How does a binder grip a surface where oily phenylalanines lie among histidines and positively charged side chains? It must cover the rings while leaving the polar groups access to partners or water. That is the problem a largely helical site on a DUF2218 domain-containing protein from Alphaproteobacteria poses for a nanobody.

Target sequence: MISTARLETPNASKYLQQLCKHFAHKVEVRFDETEGHCALPPGPAVLRADADGLTVQVEAEDAKGLIQARFVIDSHLVTFAFREGFTGLDWSRP

Starting nanobody: QLQLVESGGGLVQPGGSLRLSCEASGFTVSDYLMGWYRQAPGKQRELVAFIMSDGETDYADSVKGRFTISRDNAKNTVYLQMNSLRPEDTAIYYCAKKNLDIFGPGGGGYDYWGKGTPVTVSS

The predicted pose of the binder on its target:
């Protein structure tokens, strides 16, 4: 099951790197300023930053895992993107 | 058992300075994202500043350039140096251990909060 979201922001690379640096303490991560691949427990997350926004894709084996993966991303962005008043991504339906 | 004890709040004139301290026990502050939040009467609690485990910091726009978050790992303590204080900085200030865990249901357990230390900026 796959879900994708996009956050429009001039700070996409900053948030990508903050997320990936934080996740790298816990799981296998590879990233640079524009792309990140994180082996989250529910399944892989792929992050892409461009000049206009951050795109996140999460994958899980079932609906519960997908909800957990989405929450991990949203809960971290609530902290990192707090200056933008972030309250959650609009995730696609699988 | 986890504890966060804030201190250093009080009454101060506009333009003054205060240093808030948050002494932690039961965990190591440098292993977590630590934050200072504040809540003014009738308002929602807002994030003021945070410090990541690697030492990266960030600030609310309203305090940037006036407040500095730091930590002393030997004392297991997080600080908020508040300079050029304004009446709108009046609030209860809370230290928080943010649970940004990627394990377990819903991304882990709960954030842990101190009891708060009141700050009043008044002429």

All structures and binding effects here are computed estimates that experiments would have to confirm. Numbering runs sequentially along each chain, without an antibody scheme, and CDR1, CDR2 and CDR3 are the nanobody's binding loops. Each round makes its swaps in the template, meaning the best nanobody so far.

In CDR3, Leu100 rests against target His22 and His76, with backbone hydrogen bonds to both, while Gly107 grazes target Phe71 and Val72. What happens to binding if we go with L100Y and G107Y?

It is predicted to be roughly unchanged, so the template stays. Tyr100 meets target His22 and Lys26 without those bonds, and Tyr107 finds no lasting partner. The binder's Ile102 loses contacts, perhaps offset by gains at its Ser53 and Phe103.

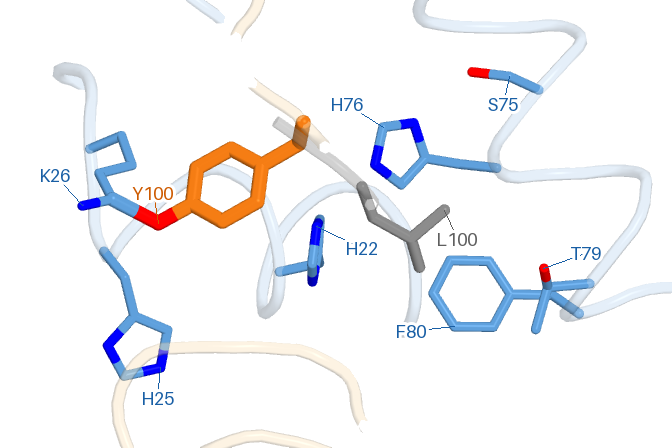
L100Y, with the old side chain gray, the new one orange, and target residues including His22, Lys26 and His76 blue. In every panel, a dashed line is a polar contact in that particular model; some don't hold up in repeat predictions, and the text doesn't count them.

CDR2's Phe50 lies against target Thr79, Phe80 and Phe82, and Leu100 holds the two target histidines. Is binding increased, decreased or unchanged by F50E with L100Q?

Greatly decreased, the prediction says. No reliable binding arrangement emerges, so the new contacts are unknown. Making two hydrophobic side chains polar probably removes too much packing.

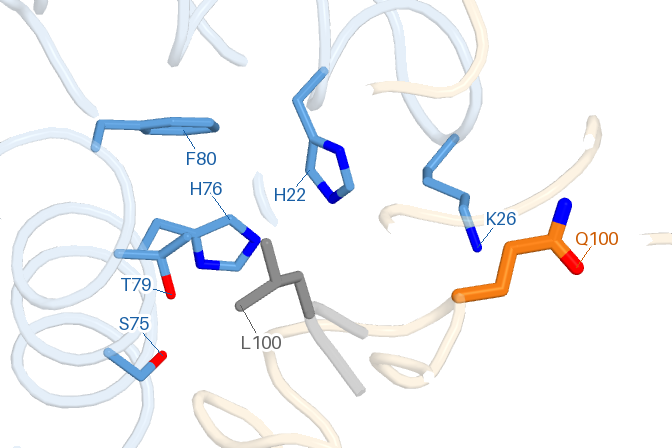
L100Q laid onto the earlier design's pose, near target His22, His76 and Phe80.

CDR3's Lys98 only brushes target Thr79, as Gly107 does target Phe71 and Val72. Do K98I and G107L favor binding or disfavor it?

They favor it in the model, and both enter the template. Ile98 settles against target Thr79 and Leu107 against target Phe71, while the binder's Asp58 gains a hydrogen bond to target Gln18. Turning glancing contacts into hydrophobic packing plausibly helps, though neither swap can be credited alone.

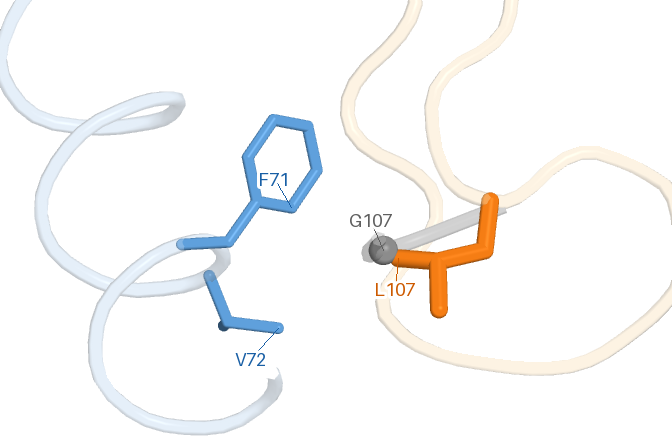
G107L beside target Phe71 and Val72.

CDR2's Glu56 forms a salt bridge with target Lys21, and CDR3's Gly108 skims target Phe71. Would ordering E56D with G108A give me a better binder than I have now?

No, the expectation is an equivalent binder, and the template stands. The shorter Asp56 keeps the salt bridge, suggesting that either acid serves, while Ala108 makes no consistent contact.

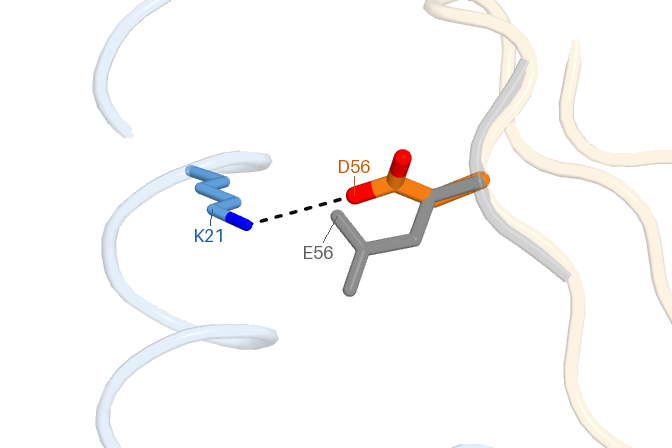
E56D beside target Lys21.

In CDR3, Asp101 lightly touches target Lys26 and His76, while Ile102 nestles among target Phe23, Lys26, Val27 and Val72. Might you tell me whether D101S with I102W makes a weaker binder?

Yes, a weaker one is predicted. Trp102 reaches further, to target Leu40, Pro41 and Gln68, and Ser101 engages target Phe71 and Ser75. However, the binder's Leu100 loses both backbone hydrogen bonds, so the added contacts may come at the cost of the loop's seating.

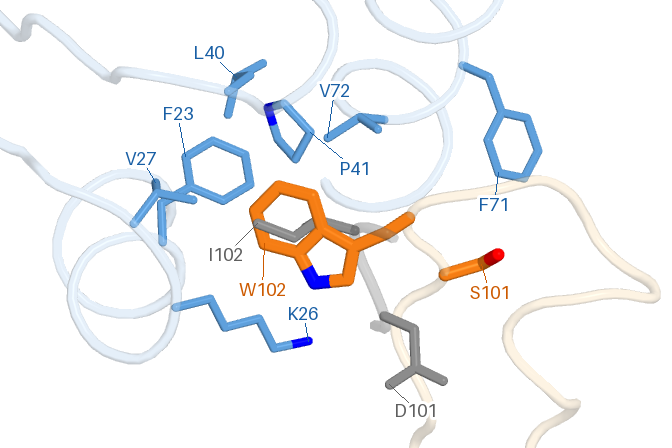
I102W and D101S among target Phe23, Lys26, Leu40, Pro41 and Phe71.

The template's Leu100 still bonds to target His22 and His76, and nearby Phe103 touches target Pro41. What happens with L100F and F103Y?

Predicted binding improves, and this becomes the template. Neither new ring holds a steady target contact. Instead the nanobody shifts, its Asp54 forming a salt bridge with target Lys21 and its Leu33 moving from target Thr79 to His22. With other bonds lost as well as gained, the contacts do not readily explain the improvement.

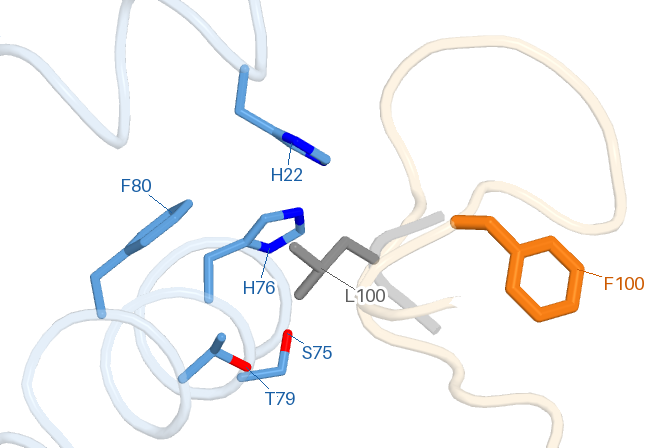
L100F near target His22, His76 and Phe80.

CDR2's Ser53 touches and hydrogen-bonds to target His25, while Phe100 now lacks a stable partner. How would you classify binding after S53I and F100L: increased, decreased or unchanged?

Increased, as computed, and both swaps are carried forward. The nanobody shifts again, with Ile53 against target His25. Leu100 recovers its backbone bonds to target His22 and His76 and also reaches target Phe80. That restored anchoring may explain the gain, though Ile53 could contribute.

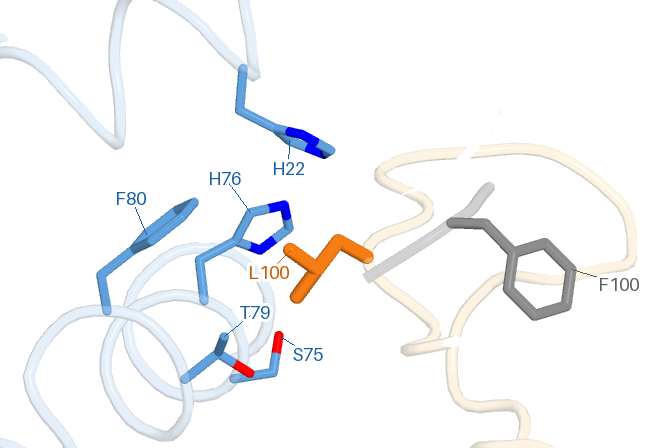
F100L near target His22, His76 and Phe80.

The binder's Phe50 covers target Thr79, Phe80 and Phe82, whereas its Gly108 scarcely reaches target Phe71. Does F50S with G108Y favor binding or disfavor it?

The pair is predicted to disfavor it. Ser50 falls out of steady contact, while Tyr108 leans on target Phe71. The extra CDR3 contact apparently cannot repay uncovering the aromatic patch.

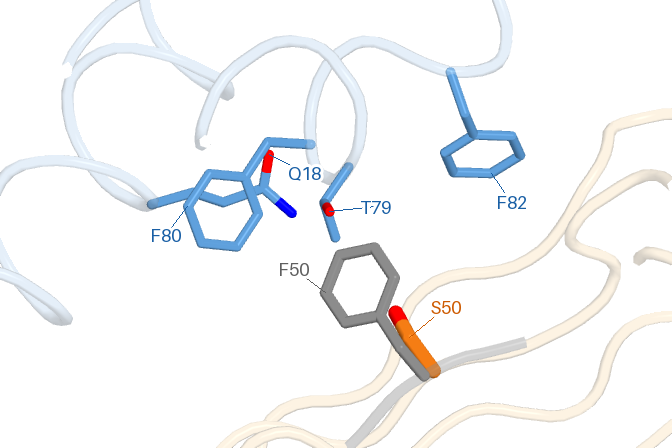
F50S beside target Thr79, Phe80 and Phe82.

CDR2's Met52 lies along target Gln18 and Phe80, and Leu100 spans target His22, His76 and Phe80. Would ordering M52F with L100I get me a better binder?

No, a far worse one, by prediction. Phe52 keeps the same partners, but Ile100 gives up target His22 and Phe80 while picking up Thr79, and the binder's Leu107 loses its contacts. Isoleucine branches closer to the backbone than leucine, which may unsettle CDR3, though the rigid Phe52 could also be responsible.

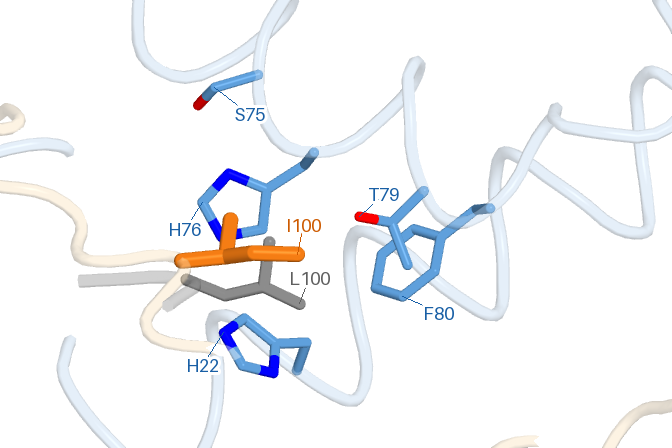
L100I among target His22, His76, Thr79 and Phe80.

Ile102 occupies the target's Phe23, Lys26, Val27 and Val72 pocket, and Leu107 meets target Gln68 and Phe71. Could you tell me if I102V with L107G weakens the binder?

Yes, it is weaker in the model. Val102 touches target Pro41 but no longer Val27 or Val72, Gly107 holds nothing steadily, and the binder's Leu100 loses its bond to target His76. Trimming both side chains probably sacrifices useful hydrophobic burial.

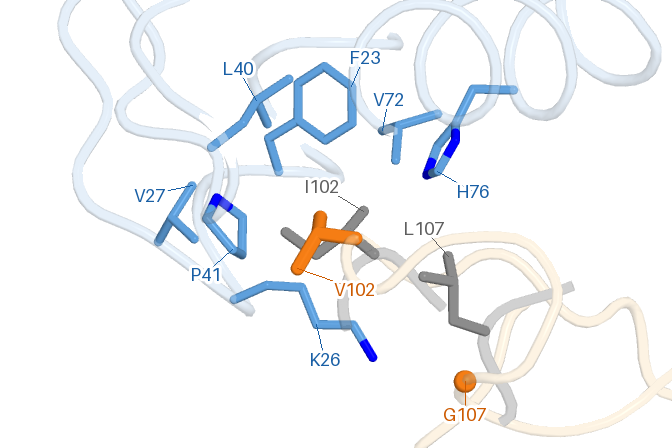
I102V and L107G with target Phe23, Lys26, Val27 and Val72.

CDR1's Leu33 sits on target Thr79 and Phe80, and Ile102 fills its pocket beside target Val27. What happens if this round combines L33F with I102V?

Computed binding gets much weaker. Phe33 keeps leucine's partners, Val102 again misses target Val27 and Val72, and the binder's Leu100 slips from target Phe80 to Thr79. The larger ring may crowd its neighbors, compounding a poorly filled pocket.

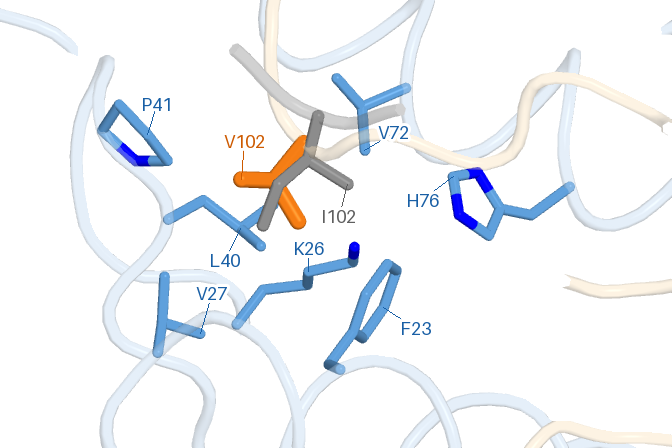
I102V among target Phe23, Val27, Pro41 and Val72.

Ile102 sits in that same pocket, with the adjacent Tyr103 against target Lys26 and Pro41. Do I102W and Y103F leave binding increased, decreased or unchanged?

Sharply decreased, according to the prediction. Trp102 adds target Leu40 and Pro41, but Phe103 loses target Lys26. As in the earlier tryptophan round, the binder's Leu100 loses both backbone bonds, which suggests that this much bulk displaces the loop.

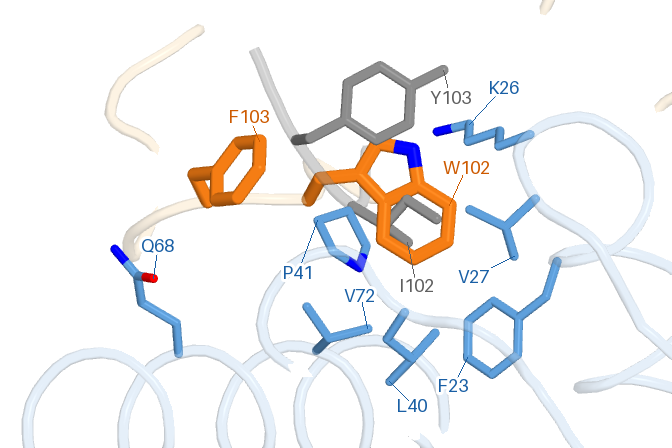
I102W and Y103F among target Phe23, Lys26, Leu40 and Pro41.

Leu100 contacts target His22, His76 and Phe80, and Gly108 just grazes target Phe71. Is binding favored or disfavored by L100H with G108M?

Disfavored, as modelled. His100 keeps those neighbors and adds a hydrogen bond to target Thr79, but loses the backbone bond to target His22. Met108 reaches target Phe71. The lost bond, or the cost of burying a polar ring, may outweigh the additions.

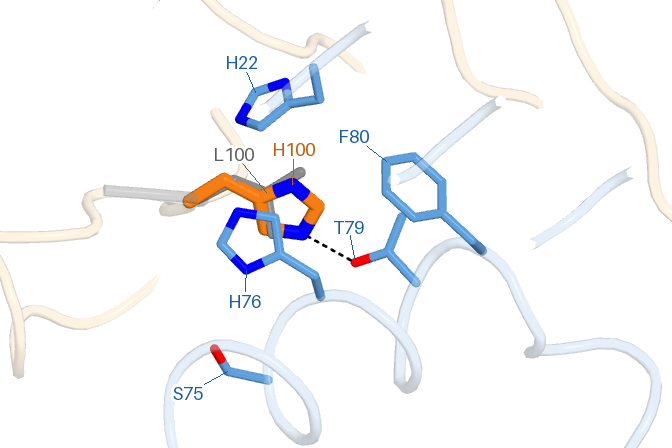
L100H among target His22, His76, Thr79 and Phe80.

Phe50 covers target Thr79, Phe80 and Phe82, and Ile53 rests on target His25. Would I get a better binder by ordering F50W with I53P?

No, expect a much worse one. Trp50 retains both target phenylalanines and hydrogen-bonds to the backbone of target Thr79, but Pro53 lets go of target His25, and the binder's Leu33 leaves target Phe80. A bigger ring and proline's constrained backbone could each distort the fit around CDR2.

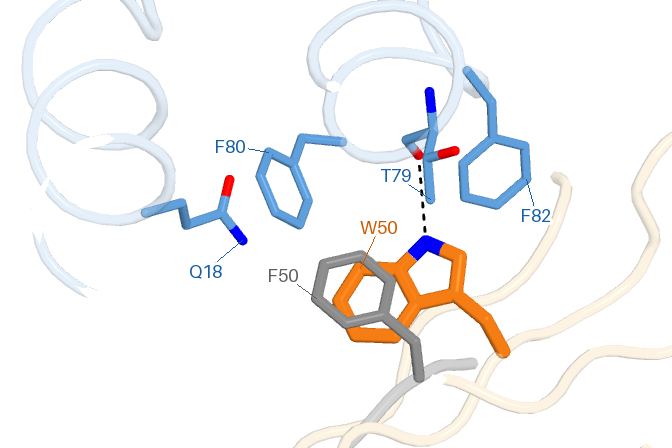
F50W beside target Gln18, Thr79, Phe80 and Phe82.

With Ile53 on target His25 and Leu100 bonded to target His22 and His76, I was wondering: would I53H plus L100S make a weaker binder?

Yes, the computed binding is weaker. His53 touches target Lys21 and His25, but Ser100 only brushes its surroundings and the backbone bonds vanish. Serine is probably too small to seat this part of the loop.

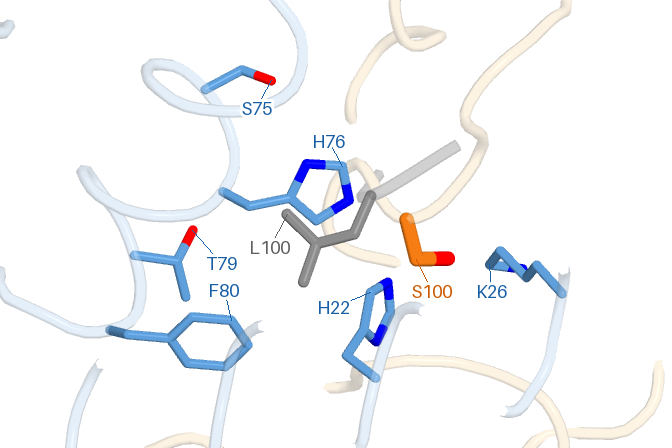
L100S near target His22, Lys26 and His76.

Leu33 lies against target Thr79 and Phe80, and Tyr103 against target Lys26 and Pro41. What becomes of binding with L33Y and Y103F?

It is predicted to weaken greatly. Tyr33 trades target Thr79 for a hydrogen bond to target His22, and Phe103 keeps only target Pro41. The binder's Met52, Ile53 and Ile102 all lose contacts, again hinting that a ring at position 33 disturbs the fit, though losing the Tyr103 hydroxyl may matter too.

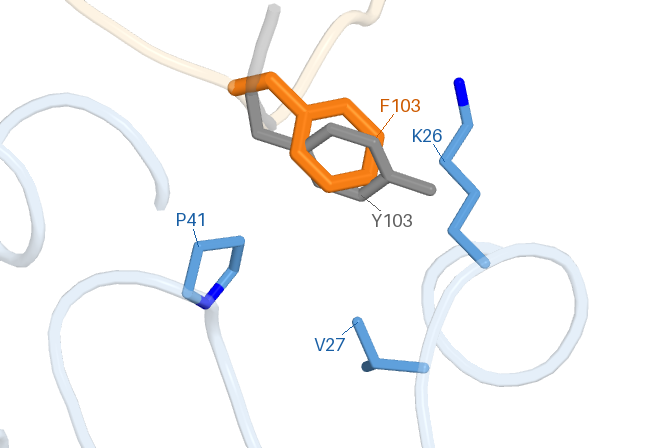
Y103F beside target Lys26, Val27 and Pro41.

Met52 touches target Gln18 and Phe80, while Gly108 sits at the edge of target Phe71. Would you class binding with M52F and G108D as increased, decreased or unchanged?

Strongly decreased, in the prediction. Phe52 keeps methionine's partners, Asp108 finds no stable one, and the binder's Leu33 loses target Phe80. The binder's Leu107 detaches, as in the other M52F round, so the ring may be the shared problem, although both rounds also alter CDR3.

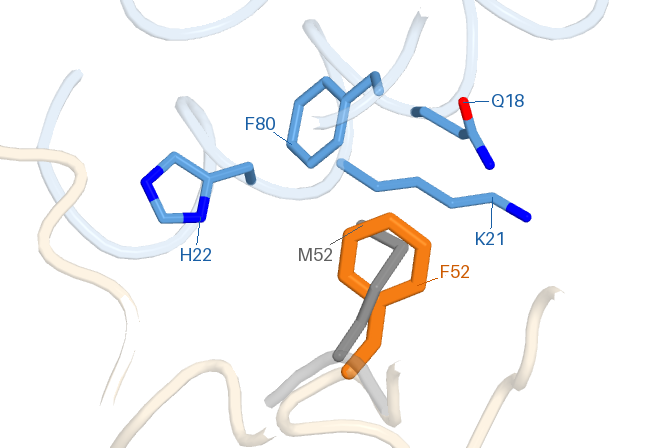
M52F among target Gln18, Lys21, His22 and Phe80.

Which design comes out best overall? It is the template from round seven, which differs from the start by S53I, K98I, F103Y and G107L. It is predicted to bind far better than the starting nanobody, with a confidently modelled interface.

Final sequence: QLQLVESGGGLVQPGGSLRLSCEASGFTVSDYLMGWYRQAPGKQRELVAFIMIDGETDYADSVKGRFTISRDNAKNTVYLQMNSLRPEDTAIYYCAKINLDIYGPGLGGYDYWGKGTPVTVSS

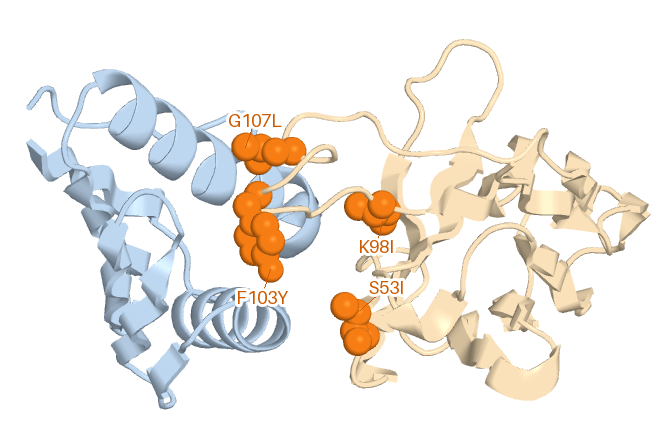
The whole final complex, with the target pale blue, the binder pale orange, and side chains that differ from the start as orange spheres.

So what does this target want from a binder? The predictions favor hydrophobic side chains of closely matched size. The binder's Leu33, Phe50, Met52 and Ile98 cover the target's Thr79, Phe80 and Phe82 patch, and its Ile53 meets target His25. In CDR3, Ile102 fills the pocket by target Phe23 and Val27, Tyr103 lies against target Lys26 and Pro41, and Leu107 covers target Phe71. Leucine is the favored choice at binder position 100, with backbone bonds to target His22 and His76, although designs with tyrosine or phenylalanine there hold level or improve without those bonds. Around this core, the binder's acidic Glu56, Asp58, Asp61 and Asp101 pair with the target's Lys14, Lys21, Lys26 and Arg83.

Because the swaps come in pairs, individual blame remains an inference. With that caution, the predictions favor avoiding aromatic rings at binder positions 33 and 52, small, charged or oversized residues at 50, proline at 53, glutamine, serine, histidine or isoleucine at 100, and either valine or tryptophan at 102. They tend to prefer a side chain that leaves its neighbors seated over one that simply touches more of the target.